# Substitutions in an antibody Fv against a DUF6894 protein

The target was a DUF6894 domain-containing protein from Rhizobiaceae.

Target sequence: MSRYYFDLRNGDGPLRDEHGIEIGTRSDIVHEVTKILVGLASDELPTTDRATISVKVRDEDGKVLSVSTLFFRHEWIDVR

Starting Fv, numbered sequentially along each chain: VH: EVQLVQSGAEVKKPGASVKVSCKASGYTFTDYRMHWVRQAPGQGLEWIGYINPRNGRTTYRRKFQGRVTMTADTSTSTVYMELSSLRSEDTAVYYCARILTFYHPRAFAYWGQGTLVTVSS VL: DVQVTQSPSSLSASVGDRVTITCRSSQSLLPLLPILDVSWYLHKPGKAPQLLIYEASKRASGVPDRFSGSGSGTDFTLTISSLQPEDFATYYCQQSYGGLRTFGQGTKVEIK

Predicted structure:
């Protein structure tokens, strides 16, 4: 078990995670990132036609381990 | 320790405005939106909106659009909610609230003590 | 607009009873979004609301384990397994959609 930090960037700008979560495996890290991205999307997407949400995973030493990004764009193609 | 401390009770007449403050401590003020929730006597909780203190951007529930203005002062770590054109049904306890963490962005874990605003003739 | 309805609106129970409160969304079952959850709050007169449950089933720090949450989709439940005298309060569920927050109308729990 080690502590990992999930730094966010969305429409509100960057947010550094100072709390972190104790996680035991790399597959659990990916699962947590996915939960964060989906949870944030559920809060933001219904009011926008375009959004980008990014999460950086950082370890206790400050090393960035991964970056995950969700991109959403809605376009009506029958605009007449 | 996260603390949200609000200004004291207010008594106002119909048509006036009220400005309630919420001073935050124990965390990086610009990292979290500040939400406002009220409860009128005999009523349930009602979400008003939020401000992002980093950039001043706001979102208000439609019912309050045009009557509510939220501002933030990063030098004092304080948000303000101003409600104008007051009516008797605006009598309520007003709370500021902050989410638990950004990965639990829908749950309010930290609340101010509440500010009673009474609107009477 | 999403409406959130709690059931029952009020109840009377004895210390030690199992109490169940439900929270139902009127819409947003057509998920653009894959997570629908609720938060549950306890509110006593003269005090700020207190978070009990977040993400439908997770207990907030310091919340006794007699409180549990469950559910998915449009239907969510708060259960108090053995009601205590300090649990007299009004309980609110809260949902979010598109950054907006909507509280249920509340359930008043009275202890005999």
């Amino acid at each position: 078990m080690s502590r990992y930090y999930f730094d966010l960037r969305n429409g509100d700008g960057p947010l550094r995670d100072e709390h972190g979560i104790e996680i035991g495996t790399r597959s659990d890290i990916v699962h947590e990132v996915t939960k964060i991205l989906v949870g944030l999307a559920s809060d933001e997407l219904p009011t926008t036609d375009r959004a980008t949400i990014s999460v950086k995973v950082r370890d206790e030493d400050g090393k960035v381990l991964s970056v995950s990004t969700l991109f959403f764009r809605h376009e009506w193609i029958d605009v007449r | 320790e996260v603390q949200l401390v609000q200004s004291g009770a207010e008594v106002k007449k119909p048509g006036a405005s009220v400005k309630v403050s919420c001073k935050a401590s124990g965390y990086t003020f610009t990292d979290y939106r500040m939400h406002w929730v009220r409860q009128a006597p005999g009523q349930g909780l009602e979400w008003i909106g939020y401000i992002n203190p980093r950039n001043g951007r706001t979102t208000y529930r439609r019912k309050f659009q045009g009557r509510v203005t939220m501002t933030a002062d990063t030098s004092t770590s304080t948000v303000y909610m101003e409600l104008s054109s007051l009516r008797s049904e605006d009598t309520a306890v007003y709370y500021c609230a902050r989410i638990l963490t950004f990965y639990h962005p829908r749950a309010f874990a930290y609340w101010g003590q509440g500010t009673l605003v009474t609107v009477s003739s | 607009d999403v409406q959130v309805t709690q059931s029952p609106s009020s109840l009377s129970a004895s210390v030690g009873d199992r109490v169940t409160i439900t929270c139902r969304s009127s819409q947003s079952l057509l998920p653009l979004l894959p997570i629908l959850d609720v938060s549950w709050y306890l509110h006593k007169p003269g005090k700020a609301p207190q978070l009990l449950i977040y993400e439908a089933s997770k207990r907030a720090s310091g919340v006794p384990d007699r409180f549990s949450g469950s559910g998915s989709g449009t239907d969510f439940t708060l259960t108090i397994s053995s009601l205590q005298p300090e649990d007299f309060a009004t309980y609110y569920c809260q949902q979010s959609y598109g950054g907006l927050r909507t509280f249920g109308q509340g359930t008043k729990v009275e202890i005999k």

The structures and binding effects described here, however plausible, were computed rather than measured.

## Round 1: VL Leu32Asn

VL Leu32, a CDR-L1 residue with no lasting target contact, became asparagine. Under this variant, the predicted interaction was essentially unaffected. The polar side chain found no partner either, and the starting design remained the running best.

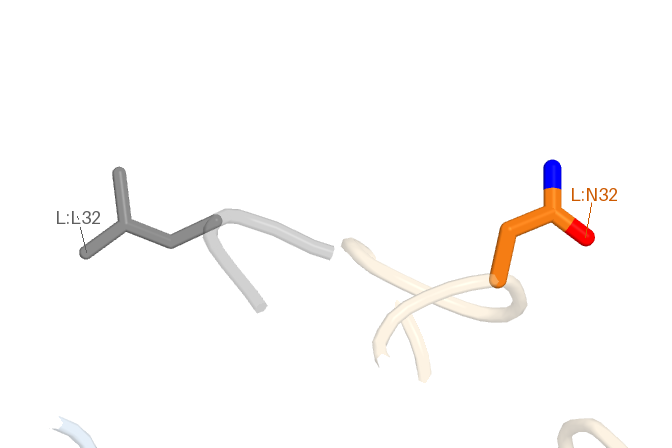
VL Leu32Asn, with the old binder overlaid on the new pose, the old side chain gray and the new one orange; target residues, blue in other close-ups, are too distant to appear. Here and below, any dashes link polar atoms that lie close in one sampled model; the text counts only contacts that most of the models share.

## Round 2: VL Leu32Met

The same leucine next became the more flexible methionine. With Leu32Met, computed affinity stayed about where it was. Methionine also remained off the target. VL Glu55 gained a salt bridge to target Lys35 while CDR-H2 lost contacts, and the substitution was dropped.

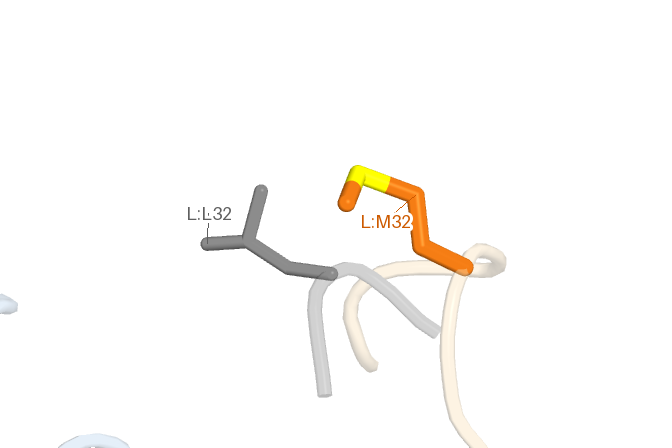
VL Leu32Met, with the old binder overlaid on the new pose.

## Round 3: VL Pro34Glu

VL Pro34, which rested against target Val38, became glutamate. This CDR-L1 substitution left predicted binding much as it was and was not kept. Glutamate made no stable contact, suggesting that the proline's packing contributed little.

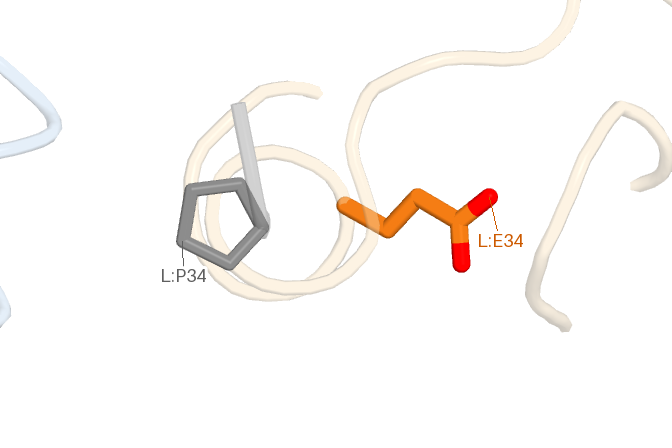
VL Pro34Glu, with the old binder superimposed on the new pose.

## Round 4: VH Pro105Leu/VL Ile35Pro

Leucine replaced VH Pro105, which lay against target Leu40 from CDR-H3, and proline replaced VL Ile35, which touched target Val38. The modelled interaction was neither favoured nor disfavoured, so the starting design stood.

The leucine reached both Leu40 and Asp43 of the target, whereas the new proline lost Val38. A gain may have offset a loss, but the pair could not establish that.

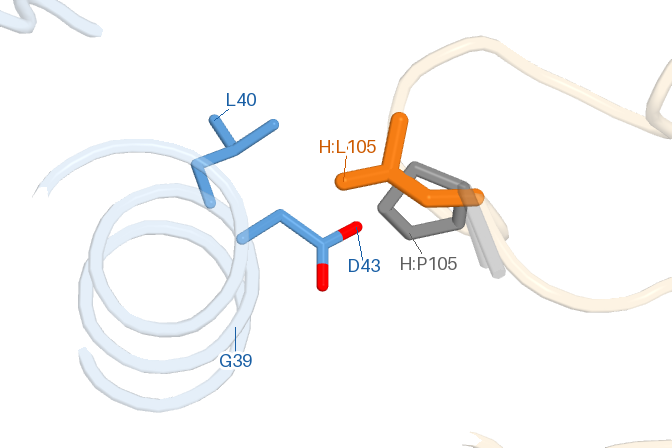
VH Pro105Leu beside target Gly39, Leu40 and Asp43.

## Round 5: VH Phe102Pro

VH Phe102 in CDR-H3, which covered target Phe6, Leu8, Leu15 and Asp17, became proline. With Phe102Pro, predicted affinity rose, and this variant became the running best.

Proline retained only Leu15, but neighbouring VH Tyr103 took up the contact with Leu8, and VH Arg33 gained a salt bridge to target Asp43. Some other contacts disappeared, including backbone hydrogen bonds. Proline restricts backbone motion, so it may have steadied the loop while making room for the tyrosine.

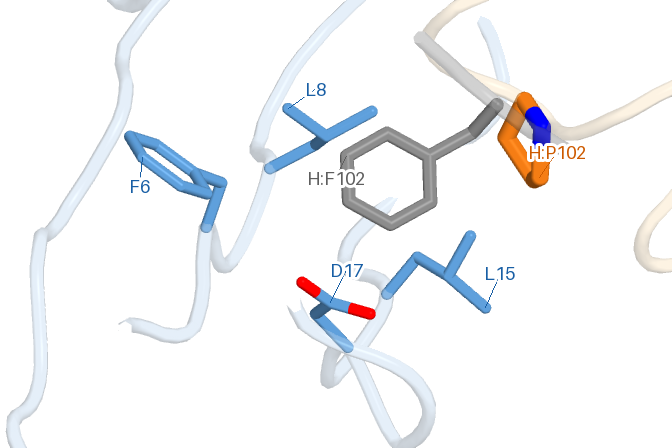
VH Phe102Pro with target Phe6, Leu8, Leu15 and Asp17.

## Round 6: VL Leu32Ile

VL Leu32, now grazing target Val38, became isoleucine. This conservative CDR-L1 substitution made little difference to computed binding and was set aside. Isoleucine held no contact, consistent with a peripheral position.

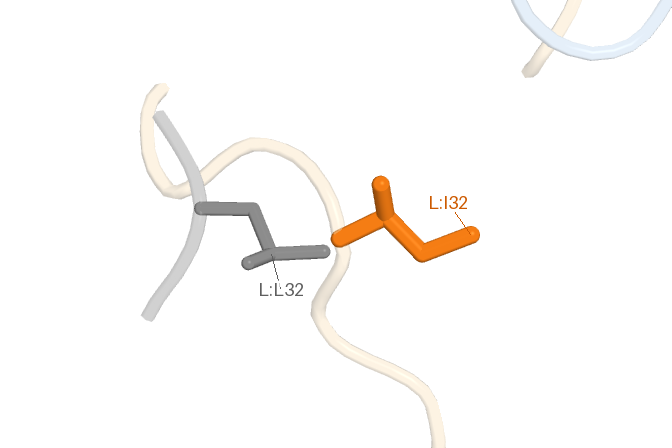
VL Leu32Ile, with the old binder overlaid on the new pose.

## Round 7: VL Arg101Phe

VL Arg101 in CDR-L3, a salt-bridge partner of target Asp43, became phenylalanine. Under this variant, the predicted interaction was disfavoured, so arginine stayed. The ring made no lasting contact, and VH Arg33 stopped packing against Asp43. Removing a positive charge beside that carboxylate was the likely cost.

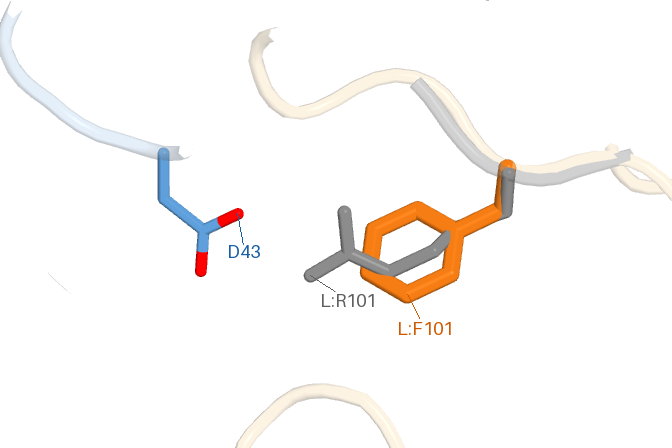
VL Arg101Phe near target Asp43.

## Round 8: VH Pro105Ala

VH Pro105, by now only brushing target Leu40 and Asp43, became alanine. With Pro105Ala, modelled affinity fell, and the variant was discarded.

Alanine did not engage the target, and the pose moved. VH Arg33 lost its salt bridge to target Asp12 and VH Tyr103 its hydrogen bond to target Asp17, although other contacts formed. The small, less constrained residue probably supported CDR-H3 less well.

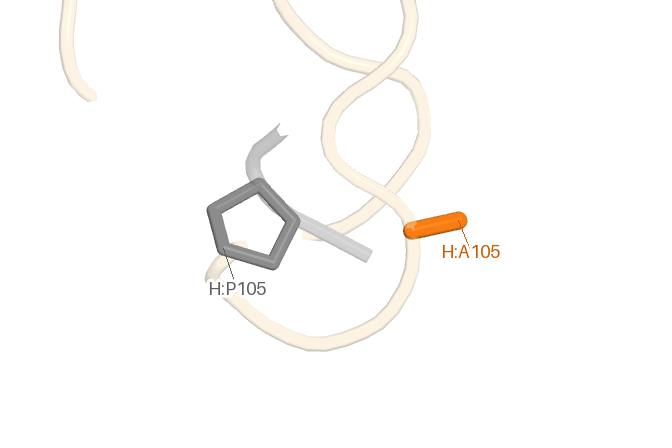
VH Pro105Ala, with the old binder superimposed on the new pose.

## Round 9: VL Leu29Pro

VL Leu29, which had no regular target partner, became proline. This CDR-L1 substitution left predicted binding about the same and was not adopted. Proline also stayed clear, while contact with target Val38 passed from VL Leu33 to VL Leu36, apparently an even trade.

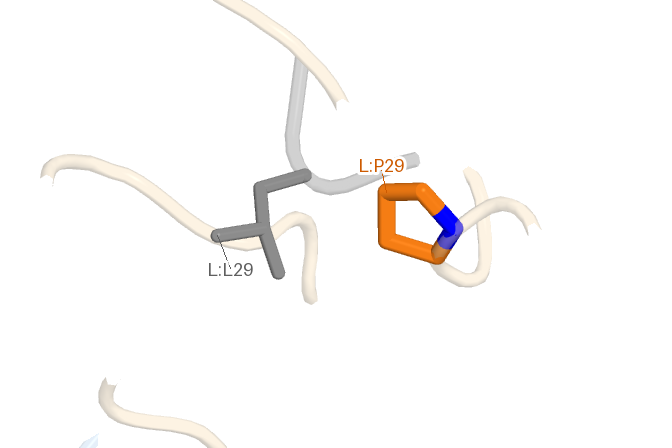
VL Leu29Pro, with the old binder overlaid on the new pose.

## Round 10: VH Arg33His/VL Gly99Lys

Histidine replaced VH Arg33 in CDR-H1, which bridged target Asp12 and Asp43. Lysine replaced VL Gly99 in CDR-L3, which skimmed target Ser42 and Asp43. Under the double variant, the computed interaction was disfavoured, and neither substitution was kept.

Histidine hydrogen-bonded to Asp12, and lysine lay against Asp43 without forming a salt bridge. Shorter and mostly neutral, histidine was plausibly a poor stand-in for arginine, though the lysine may have shared the blame.

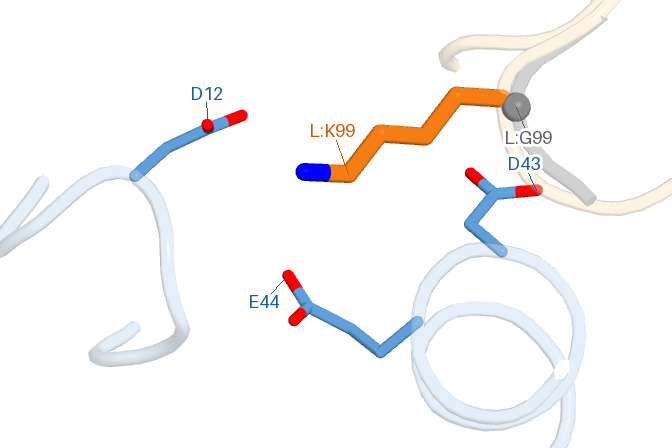
VL Gly99Lys with target Asp12, Asp43 and Glu44, the old binder overlaid on the new pose.

## Round 11: VH Tyr103Phe

VH Tyr103 nestled among target Leu8, Asp17, Ile21 and Ile36 and hydrogen-bonded to Asp17; phenylalanine removed its hydroxyl. This CDR-H3 substitution weakened predicted binding, so tyrosine was retained.

The ring still occupied the hydrophobic patch and now touched target Phe6, but the Ile21 contact and the hydrogen bond were gone. The site appeared to reward an aromatic ring with a polar tip.

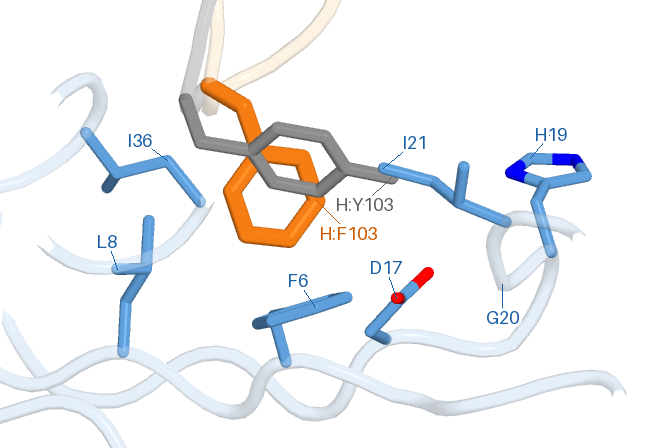
VH Tyr103Phe among target residues including Phe6, Leu8, Asp17, Ile21 and Ile36.

## Round 12: VH Thr59Asn/VL Leu32His

VH Thr59 in CDR-H2, without a stable target contact, became asparagine, and VL Leu32, at the fringe of target Val38, became histidine. With both, expected affinity held roughly level. Neither new side chain engaged the target, and the running best was unchanged.

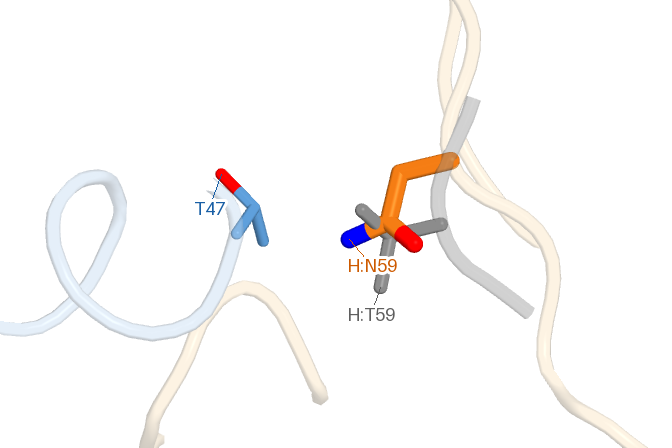
VH Thr59Asn near target Thr47.

## Round 13: VH Pro105Ala/VL Pro34Tyr

Alanine again replaced VH Pro105 beside target Leu40 and Asp43, while tyrosine replaced VL Pro34 against target Val38. The modelled interaction was disfavoured, and the pair was dropped. Neither replacement held a contact. Since Pro105Ala had fared worse alone, it could have accounted for this result, leaving the tyrosine's effect uncertain.

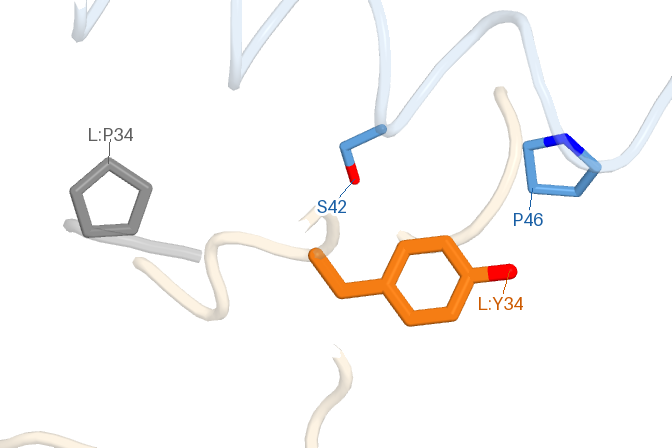
VL Pro34Tyr with target Ser42 and Pro46, the old binder overlaid on the new pose.

## Round 14: VH Arg54His

VH Arg54, hydrogen-bonded to the backbone of target Asp12, became histidine. This CDR-H2 substitution weakened computed binding and was rejected. Histidine preserved the bond and even added packing on Asp12, so the contacts did not explain the result. Weaker electrostatic attraction to the aspartate was one possibility.

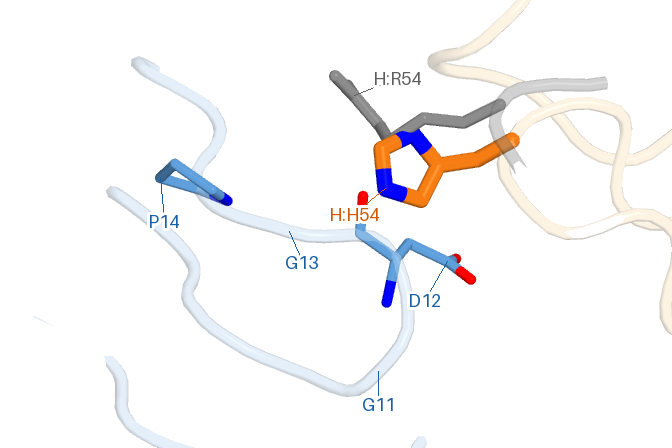
VH Arg54His beside target Gly11, Asp12, Gly13 and Pro14.

## Round 15: VH Asn55Arg/VL Leu36Tyr

VH Asn55 in CDR-H2, lightly touching target Gly11, became arginine, and VL Leu36 in CDR-L1, with no settled contact, became tyrosine. Under this variant, the predicted interaction was largely unaffected, and neither was carried forward. Arginine only skirted target Asp12, Gly13 and Pro14, and tyrosine found no partner. Extra positive charge near this loop did not appear sufficient to help.

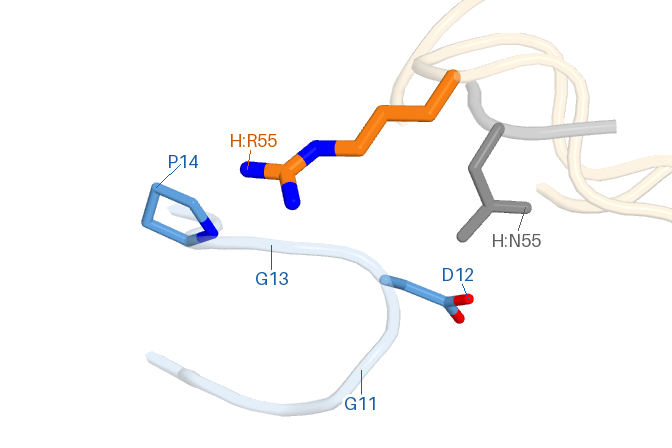
VH Asn55Arg alongside the target loop from Gly11 to Pro14.

## Round 16: VH Pro105Leu/Arg106His

In CDR-H3, VH Pro105, marginally touching target Leu40 and Asp43, became leucine. VH Arg106, which lay on target Gly39 and hydrogen-bonded to its backbone, became histidine. With Pro105Leu/Arg106His, predicted affinity rose sharply, and both joined Phe102Pro in the running best.

Leucine packed against Leu40, while histidine stayed on Gly39 and hydrogen-bonded to target Ser42 and Asp43. VH Asn55 also gained a hydrogen bond to target Asp12. The pair seemed to match adjacent hydrophobic and polar parts of the target helix. Leucine had brought no net gain with a different partner in round 4, but neither substitution was tried alone, so the credit belonged to the pair.

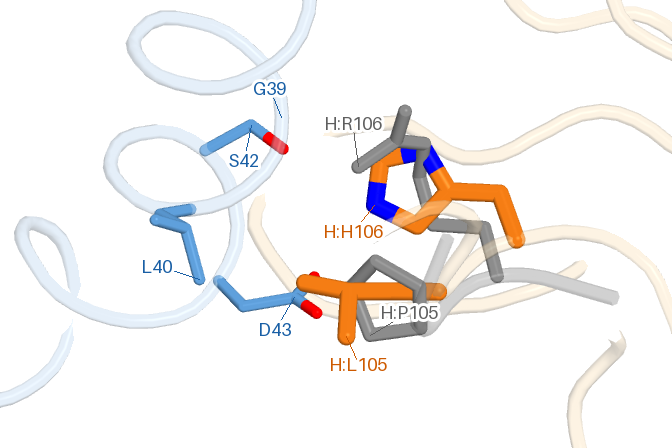
VH Pro105Leu/Arg106His with target Gly39, Leu40, Ser42 and Asp43.

## Round 17: VL Leu29Pro

VL Leu29, still without a target partner, became proline in the new running best. The CDR-L1 substitution again left modelled binding about as it was. No contacts changed, and leucine stayed.

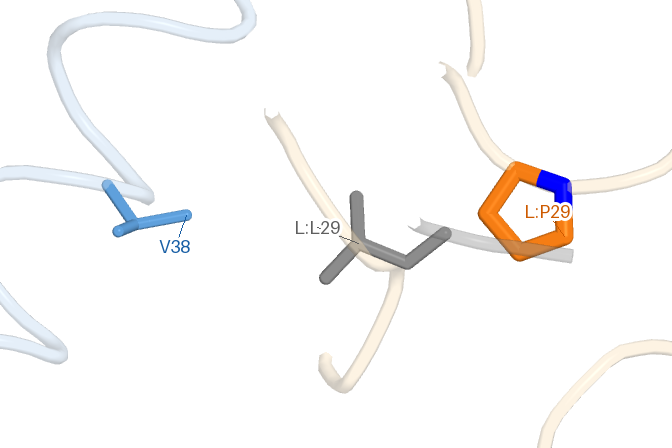
VL Leu29Pro with target Val38.

## Round 18: VL Val38Pro

The binder's own Val38, in CDR-L1 of VL, had no persistent target contact and became proline. Under this variant, the predicted interaction was favoured, making it the running best.

Proline made no contact itself, but VL Leu33 now packed against target Ser42, Leu45 and Pro46. VH His106 lost its hydrogen bond to Ser42, and VL Ile35 came away from target Lys35. The benefit was probably indirect, arising from the shape of CDR-L1.

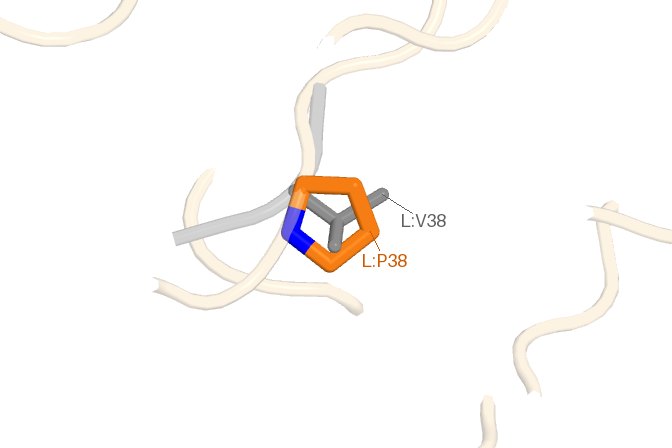
VL Val38Pro, with no target residue near enough to be shown.

## The final design

The best design overall carried VH Phe102Pro/Pro105Leu/Arg106His and VL Val38Pro. It was predicted to bind far better than the starting Fv, and its interface was modelled with confidence.

Final Fv: VH: EVQLVQSGAEVKKPGASVKVSCKASGYTFTDYRMHWVRQAPGQGLEWIGYINPRNGRTTYRRKFQGRVTMTADTSTSTVYMELSSLRSEDTAVYYCARILTPYHLHAFAYWGQGTLVTVSS VL: DVQVTQSPSSLSASVGDRVTITCRSSQSLLPLLPILDPSWYLHKPGKAPQLLIYEASKRASGVPDRFSGSGSGTDFTLTISSLQPEDFATYYCQQSYGGLRTFGQGTKVEIK

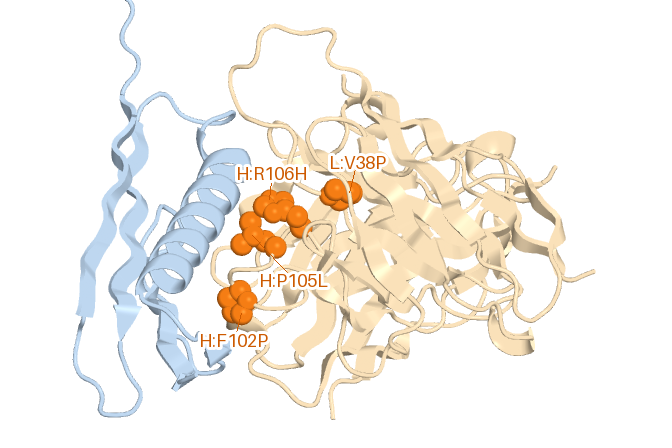
The final complex, with the target pale blue, the binder pale orange and the substituted side chains as orange spheres.

## What this target wants from a binder

The predictions favoured positive and hydrogen-bonding partners for target Asp12 and Asp43. VH Arg33 bridged both, VL Arg101 paired with Asp43, and VH Asn52, Arg54 and Asn55 bonded to the Asp12 loop. Every variant that replaced one of these arginines fared worse.

In CDR-H3, they favoured proline at VH 102 against target Leu15, and tyrosine at VH 103, with its ring on the hydrophobic patch and its hydroxyl available to target Asp17. Along the target helix, they preferred hydrophobic VH Leu105 on Leu40 together with polar VH His106 beside Gly39 and Asp43.

In CDR-L1, proline at VL 38 was favoured, perhaps for positioning VL Leu33, whereas the substitutions tried at VL 29 and 32 made little difference. The changes to avoid, by these predictions, were removing the arginines around the aspartates, stripping the hydroxyl from VH Tyr103 and shrinking VH 105 to alanine.